An aspartate, flanked along its helix by methionine, arginine and histidine, stood out as the lone acidic residue of a largely nonpolar site on the RsbT co-antagonist protein RsbRD N-terminal domain-containing protein from Cystobacterineae. A 65-residue minibinder lay across this site on two helices. All structures and binding outcomes described here were computed, and none was measured experimentally.

Target sequence: MPERNIHEEVITAWRKGWAGTLAPPALLDLFERALDALWRRAHMSLGEMTLMAIVDRVIHQGSEKFPPLARLKVETSGVHFGELRHSAQTLDRELLEESLVFLVYELLRVFGTLTGEILTPGLHAELQKVRGPSAASPEGKP

Starting binder: PSPIEIAEEALSNIMSFLDSSDDEDIEAAGGKHLEELKAAKKAKLKKQYKDFSDFLRGWAEFRLQ

Predicted structure:
């Protein structure tokens, strides 16, 4: 039965806030803000070295399934999208979106599993604050 | 620092965070159930320690390649 995962529900609700097809630059801007929000919230509890190790492993393992993730770099300052932005010009847009959605899901799952869900409510709340363009106005037109 | 040193520091930081997160609830619940709550916390922390240790070891092995 499909009621198995609270992280999937939150991500589905979050994605409804930005419907439609985002071009790669806008897609990357949105997910960079999402990753930054998750990073800052987790950093408050775990510290930068711990957070770097967790996120780096998640990205590395995820890149086995979703090669675009291999272009993300993780440092104590956060997740850096520069190489992915450069290579996104040659990537399939649907693969890029699937890769980034998987990454957000997997980070929420791993943080939840490792912390006994202690961080999960705060991480969900921060993700929901990250706003994409509306369905009627892609690319952020007011 | 080496990947092993980072993993050891990360494990220590995570376990300190987890250990402190339930103390207020245990103190509030006190009374005749206090020893049961302490034992349950100890068992939970032991499992979390193993899970984090395995996770961080996997990360360190990756970085040492």
């Amino acid at each position: 039965m499909p009621e198995r995962n609270i992280h999937e529900e939150v991500i589905t609700a979050w994605r409804k806030g930005w419907a439609g097809t985002l071009a790669p630059p806008a897609l990357l801007d949105l997910f960079e803000r999402a990753l930054d929000a998750l990073w800052r919230r987790a950093h408050m509890s775990l510290g930068e070295m711990t957070l770097m190790a967790i996120v780096d492993r998640v990205i590395h393992q995820g890149s086995e399934k979703f090669p675009p993730l291999a272009r993300l770099k993780v440092e104590t300052s956060g997740v850096h999208f520069g190489e992915l932005r450069h290579s996104a010009q040659t990537l399939d847009r649907e693969l890029l979106e699937e890769s980034l959605v998987f990454l957000v899901y997997e980070l929420l799952r791993v943080f939840g599993t490792l912390t006994g869900e202690i961080l999960t409510p705060g991480l969900h709340a921060e993700l929901q604050k990250v706003r994409g363009p509306s369905a009627a106005s892609p690319e952020g037109k007011p | 620092p080496s990947p092993i040193e980072i993993a050891e520091e990360a494990l220590s930081n995570i376990m300190s965070f987890l250990d402190s997160s339930d103390d207020e609830d245990i103190e509030a619940a006190g009374g005749k159930h206090l020893e049961e709550l302490k034992a349950a916390k100890k068992a939970k922390l032991k499992k979390q320690y193993k899970d984090f240790s395995d996770f961080l070891r996997g990360w360190a092995e990756f970085r040492l390649q």

The binder's first helix ran from target M49 and T50 toward I118, while its second covered target L114, D56, R57 and H60. Each mutant was made from, and compared with, the best design up to that point, called the baseline.

## Position 9

According to the structural model, E9->I increased binding. The glutamate had made no steady target contact, whereas isoleucine rested against target M49, and binder I14 gained contact with target L46. A branched hydrocarbon probably suited the methionine better than a carboxylate did. This mutant became the baseline.

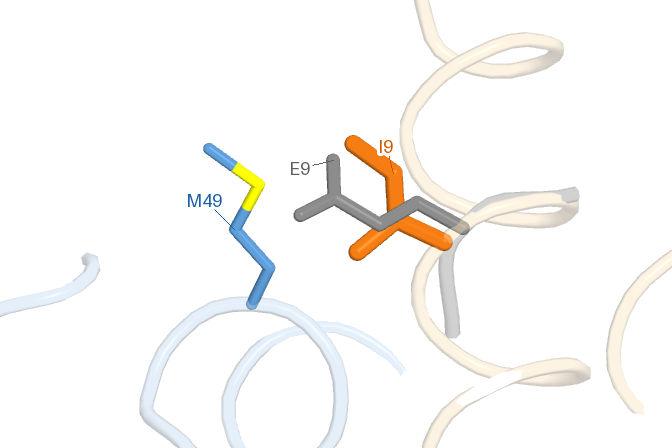
E9->I beside target M49, with the old side chain gray, the new one orange and target residues blue. In every panel, a dashed line is a polar contact in that particular model; a bond that most other predictions lack is treated as absent in the text.

## Positions 9 and 55

With I9->F + F55->Y, predicted affinity fell. Binder F9 still met target M49, and Y55 kept the phenylalanine's contacts while adding a hydrogen bond to the backbone of target I54. The contacts did not explain the loss, and the pair was dropped.

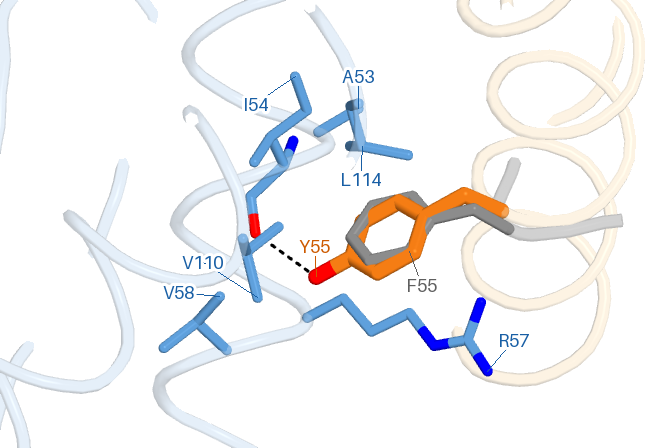
F55->Y among target I54, R57, V110 and L114.

## Position 63

The R63->Q mutant's computed affinity was far lower than the baseline's. Arginine had formed a salt bridge with target D56, and the mutant could not be placed reliably on the target. Neutral glutamine presumably could not replace that charge pairing.

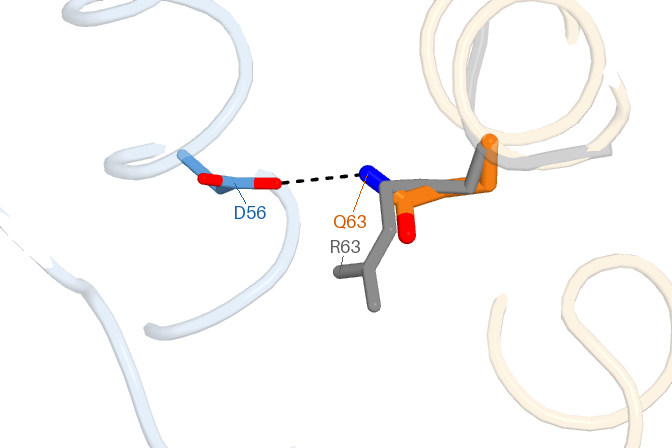
R63->Q beside target D56.

## Position 54

The modeled complex suggested that D54->Y greatly loosened binding. Binder D54 had only grazed target R57, yet the mutant had no dependable bound arrangement. So slight a contact hardly explained the result, although a longer-range attraction to the arginine may have been lost.

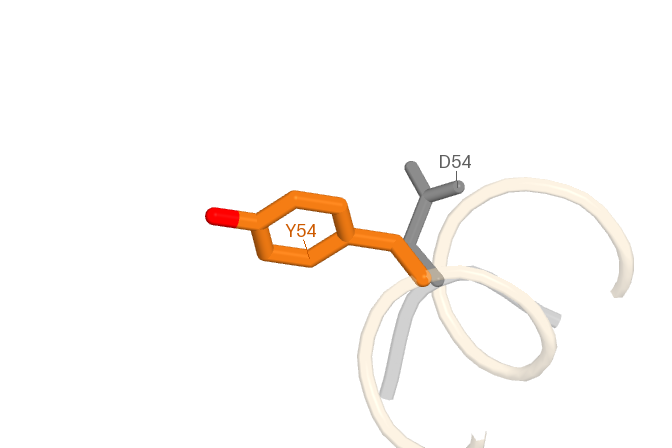
D54->Y laid onto the earlier pose, with no target residue close enough to draw.

## Position 59

With W59->K, binding was expected to be far poorer. Tryptophan had covered target M52, A53, D56 and R57 and hydrogen-bonded to D56, while lysine yielded no trustworthy complex. A flexible chain apparently could not replace the broad ring, even with a charge complementary to the aspartate.

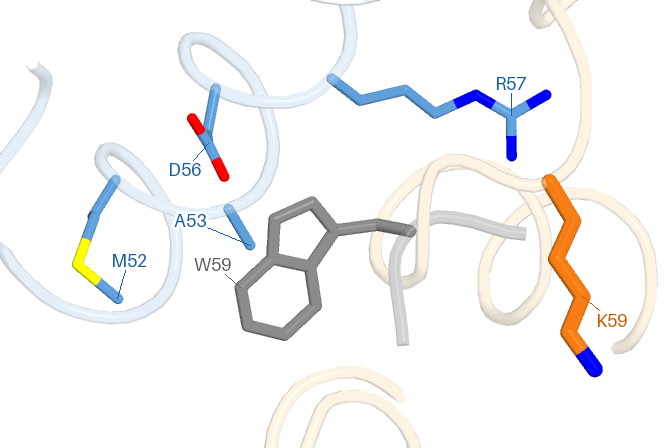
W59->K laid onto the earlier pose, near target M52, A53, D56 and R57.

## Positions 52 and 62

According to the model, F52->I + F62->W greatly increased binding. Binder I52 preserved the contact with target L114. Where F62 had simply leaned on target H60, W62 also hydrogen-bonded to it and reached target D56. On the binder's first helix, N13 gained a hydrogen bond to the backbone of target L46, F17 reached that leucine, and I14 moved from it to target T50.

The indole's larger surface and NH donor offered a plausible explanation, but neither substitution was tested alone. Both entered the baseline.

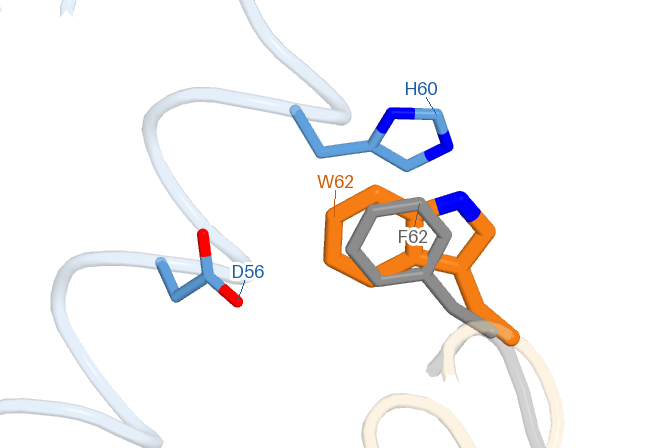
F62->W beside target D56 and H60.

## Position 18

After L18->Y, predicted affinity decreased. Leucine had rested on target T115. Tyrosine kept that contact, reached target G116 and hydrogen-bonded to the backbone of target L114 and G116. These additions did not account for the decline, though they may not have repaid the cost of stripping water from the hydroxyl.

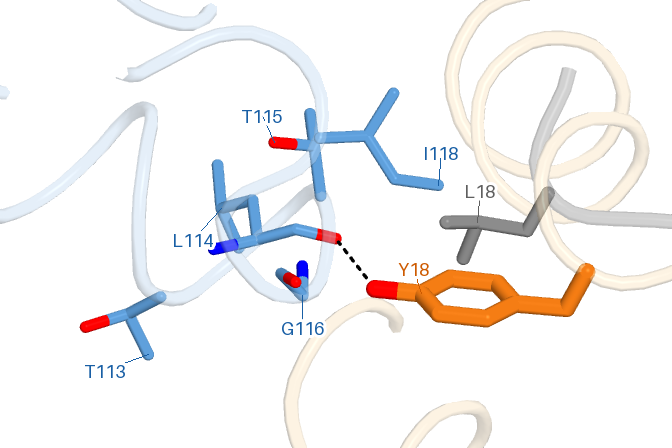
L18->Y near target L114, T115 and G116.

## Positions 28, 39 and 52

The computed affinity of A28->E + A39->E + I52->S seemed about the same as the baseline's. Binder positions 28 and 39 had no steady target contact before or after. Serine retained little of the isoleucine's packing against target L114, but binder Q48 gained hydrogen bonds to the backbone of target T113 and L114, perhaps in compensation. The baseline was kept.

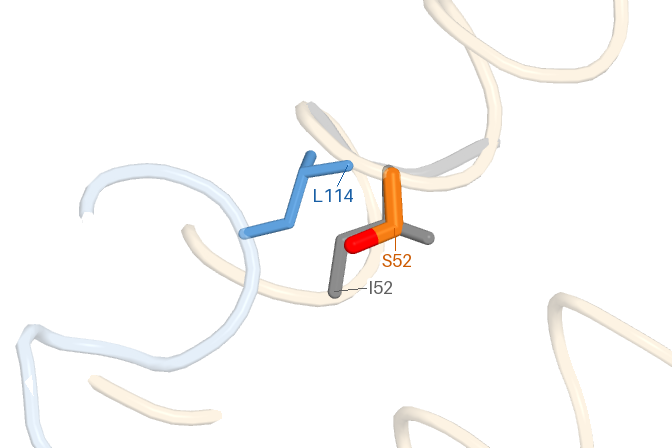
I52->S beside target L114.

## Positions 10 and 21

Modeling suggested that A10->Q + S21->V loosened binding sharply. Binder A10 had sat against target T50, and S21 had brushed target I118. The mutant had no reliable placement. Glutamine may have crowded the alanine's space, but its effect could not be separated from the valine's.

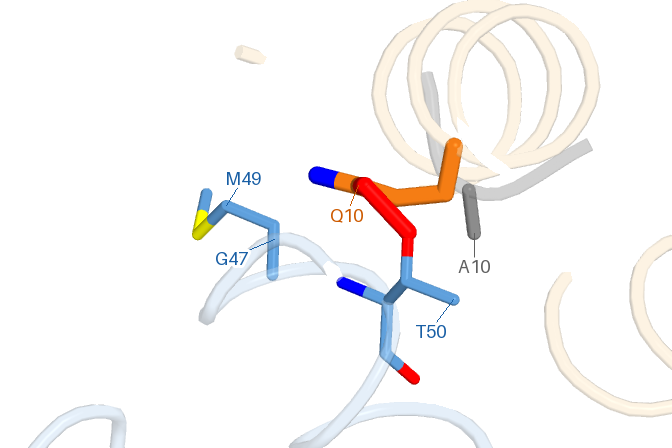
A10->Q near target G47, M49 and T50.

## Positions 9, 18 and 55

With I9->S + L18->H + F55->Q, binding was predicted to be much poorer, and no convincing complex emerged. Binder I9 had covered target M49, L18 had met target T115, and F55 had nestled among target I54, R57, V110 and L114. Making them all more polar probably removed too much hydrophobic packing.

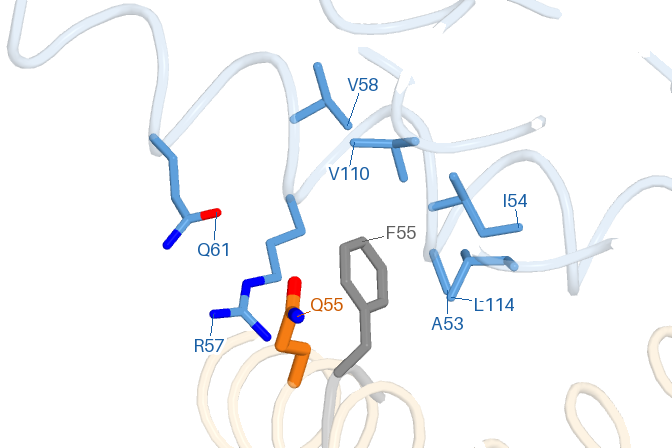
F55->Q laid onto the earlier pose, among target I54, R57, V110 and L114.

## Positions 52 and 63

In the structural model, I52->V + R63->E greatly decreased binding. The binder sat differently, its residue 52 meeting target T50 instead of L114. The salt bridge to target D56 vanished, and binder E63 found no steady partner. Charge reversal was the likelier cause, given the earlier glutamine result and the tolerance of serine at binder position 52.

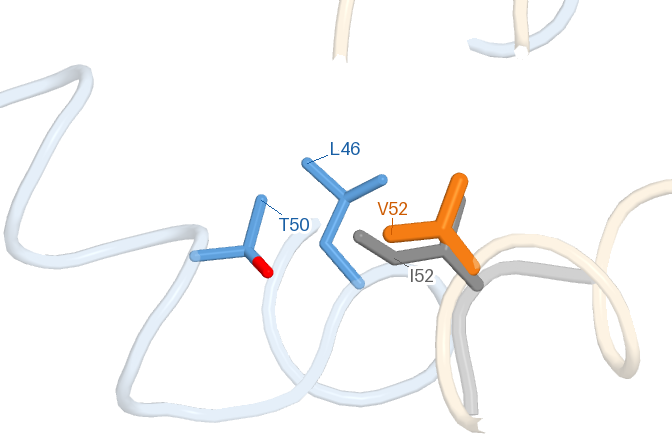
I52->V near target L46 and T50, with the old binder laid onto the new pose.

## Positions 10, 58 and 62

With A10->Q + G58->D + W62->L, expected affinity dropped steeply, and the binding geometry became uncertain. Binder A10 had met target T50, G58 had skimmed target R57, and W62 had engaged target D56 and H60. Crowding at either small residue, or loss of the indole and its hydrogen bond, could have been responsible.

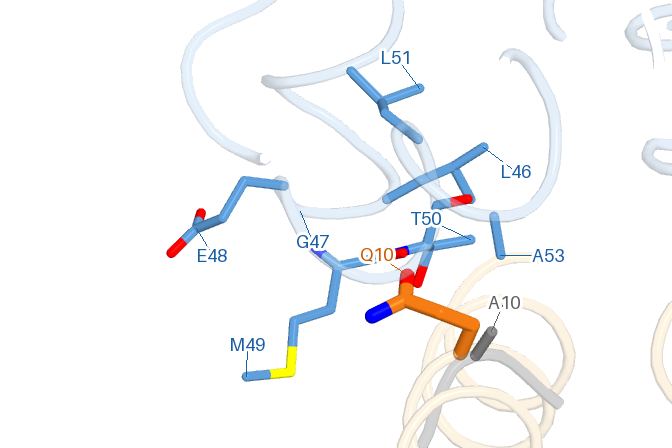
A10->Q laid onto the earlier pose, near target L46, M49, T50 and A53.

## Position 59 again

The W59->M mutant's modeled affinity was far below the baseline's. Methionine still touched target A53 and R57 but lost target M52 and D56, including the hydrogen bond. Binder N13 also lost its bond to the backbone of target L46. Hydrophobicity alone seemed insufficient without a flat, rigid ring.

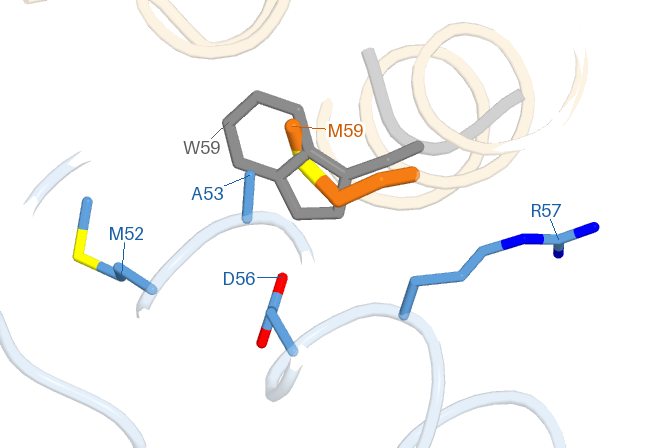
W59->M beside target M52, A53, D56 and R57.

## Positions 1, 9 and 59

The modeled complex suggested that P1->Q + I9->E + W59->Y loosened binding. Binder Q1 largely gave up the proline's contact with target M49, while E9 still met that methionine but brought a charge to it. Binder Y59 retained target A53, D56 and R57, losing M52 and the hydrogen bond to D56. Binder N13 again lost its backbone partner, target L46. The decline was milder than with W59->M, consistent with some value in an aromatic ring.

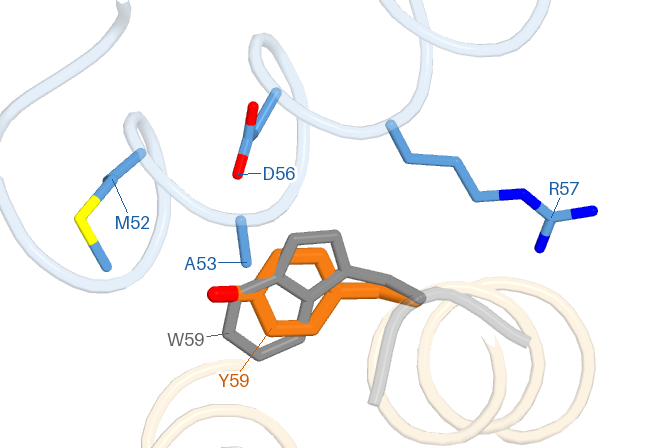
W59->Y beside target M52, A53, D56 and R57.

## Position 21

With S21->A, predicted binding was comparable to the baseline's. Serine and alanine each only brushed target I118, so the hydroxyl appeared to contribute little. The substitution was not retained.

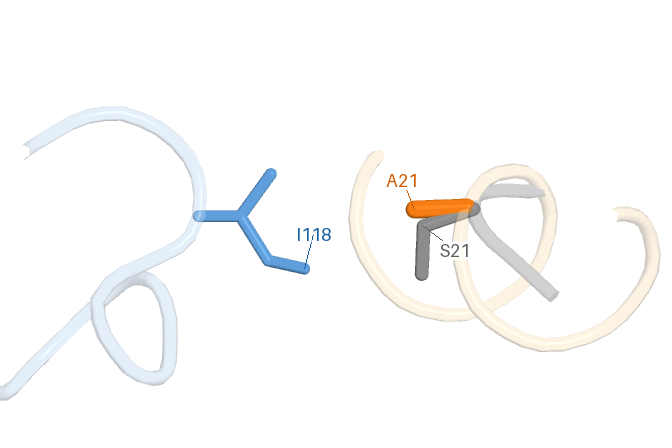
S21->A beside target I118.

## Positions 22, 44 and 51

According to the model, D22->L + K44->F + D51->I increased binding. None of the original charged residues had steadily touched the target. Now binder L22 met target I118, F44 covered target G116 and I118, and I51 grazed target T113 and L114. Binder S21 also settled against target I118, and Q48 hydrogen-bonded to the backbone of target T113 and L114.

Together the substitutions probably extended the hydrophobic interface around target I118, and all were carried into the baseline.

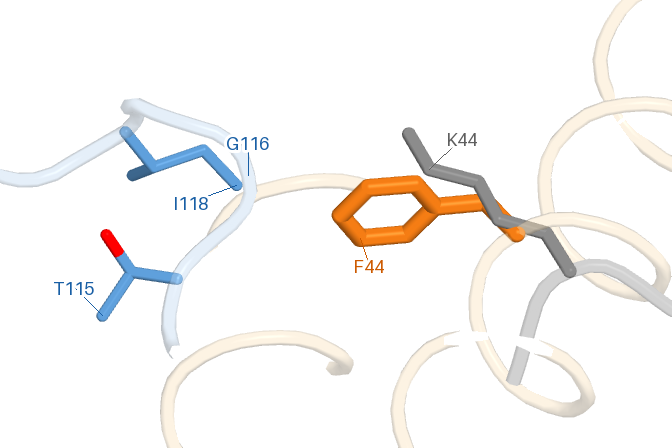
K44->F near target T115, G116 and I118.

## Positions 55 and 59

After F55->Y + W59->Y, predicted affinity stayed about level. Binder Y55 added a hydrogen bond to the backbone of target I54, while Y59 kept target A53 and R57 but lost M52 and D56. Gain and loss may have cancelled. Methionine at binder position 59 had fared far worse with the same partners, again hinting that the ring mattered. The baseline stood.

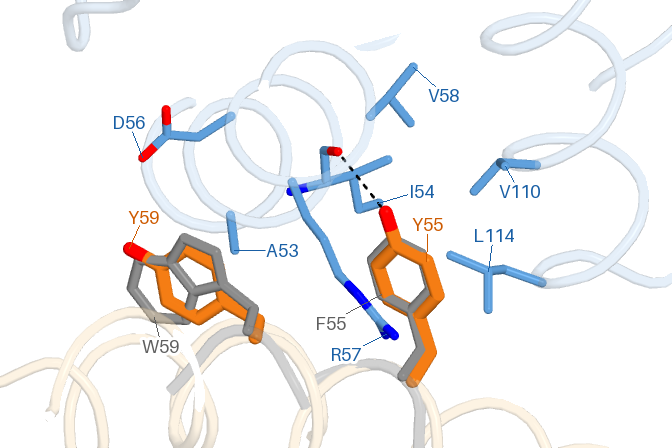
F55->Y + W59->Y near target A53, I54, D56, R57 and L114.

## Positions 17 and 48

The computed affinity of F17->W + Q48->I roughly matched the baseline's. Like phenylalanine, binder W17 touched target S45, L46, T115, I118 and L119. Binder I48 traded the glutamine's hydrogen bonds for packing against target T115. Binder N13 lost its bond to target L46, and S21 and F44 withdrew from target I118. The larger ring found no new partner, and the pair was not kept.

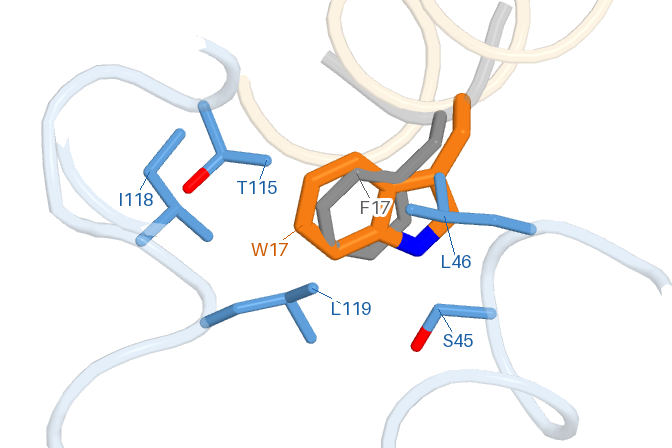
F17->W among target S45, L46, T115, I118 and L119.

## Positions 10, 13 and 55

The modeled complex suggested that A10->L + N13->Q + F55->W loosened binding. Binder L10 reached target M49 as well as T50, Q13 kept the hydrogen bond to target T50 but lost that to L46, and W55 reproduced the phenylalanine's contacts.

Elsewhere, binder I51 and W62 gained target T113 and R57, respectively. However, binder P1 left target M49, I6 left target M52, and W59 lost its hydrogen bond to target D56. The combined bulk may have disturbed the surrounding fit.

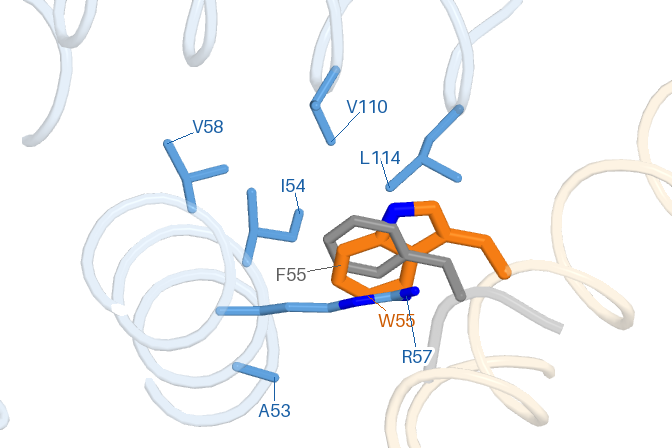
F55->W among target I54, R57, V110 and L114.

## The design and its site

The best design overall carried E9->I + D22->L + K44->F + D51->I + F52->I + F62->W. It was predicted to bind far better than the starting binder, through a confidently modeled interface.

Final binder: PSPIEIAEIALSNIMSFLDSSLDEDIEAAGGKHLEELKAAKKAFLKKQYKIISDFLRGWAEWRLQ

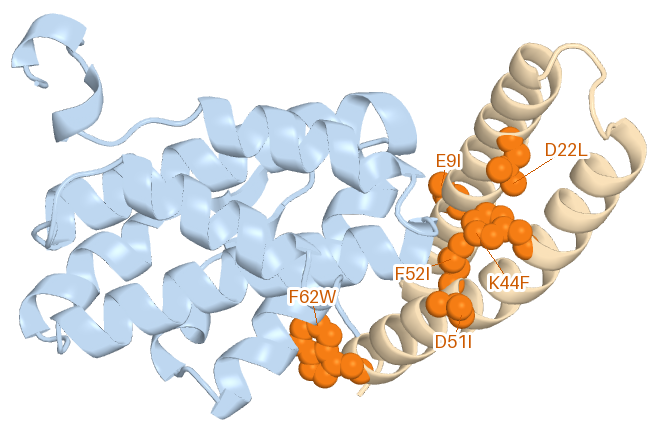
The final complex, with the target pale blue, the binder pale orange and side chains that differ from the start as orange spheres.

The predictions favored an arginine at binder position 63, paired with target D56, and aromatic rings nearby. These were binder F55 among target I54, R57, V110 and L114, binder W59 over target M52, A53, D56 and R57, and binder W62 against target H60. They also favored nonpolar cover from binder I9 on target M49 and, as part of a combined change, from binder L22 and F44 around target I118. The best design retained a small A10, a hydrogen-bonding N13, an aromatic F17 and an aliphatic L18, while its positions 21 and 52 appeared to allow some variation.

The predictions disfavored neutralizing or reversing the charge at binder position 63, lysine or methionine at 59, and tyrosine at 18 or 54. Combinations that enlarged binder A10 or made several hydrophobic contacts polar also fared poorly. Extra hydrogen bonds did not by themselves ensure better predicted binding, which rested chiefly on the salt bridge and well-fitted nonpolar surfaces.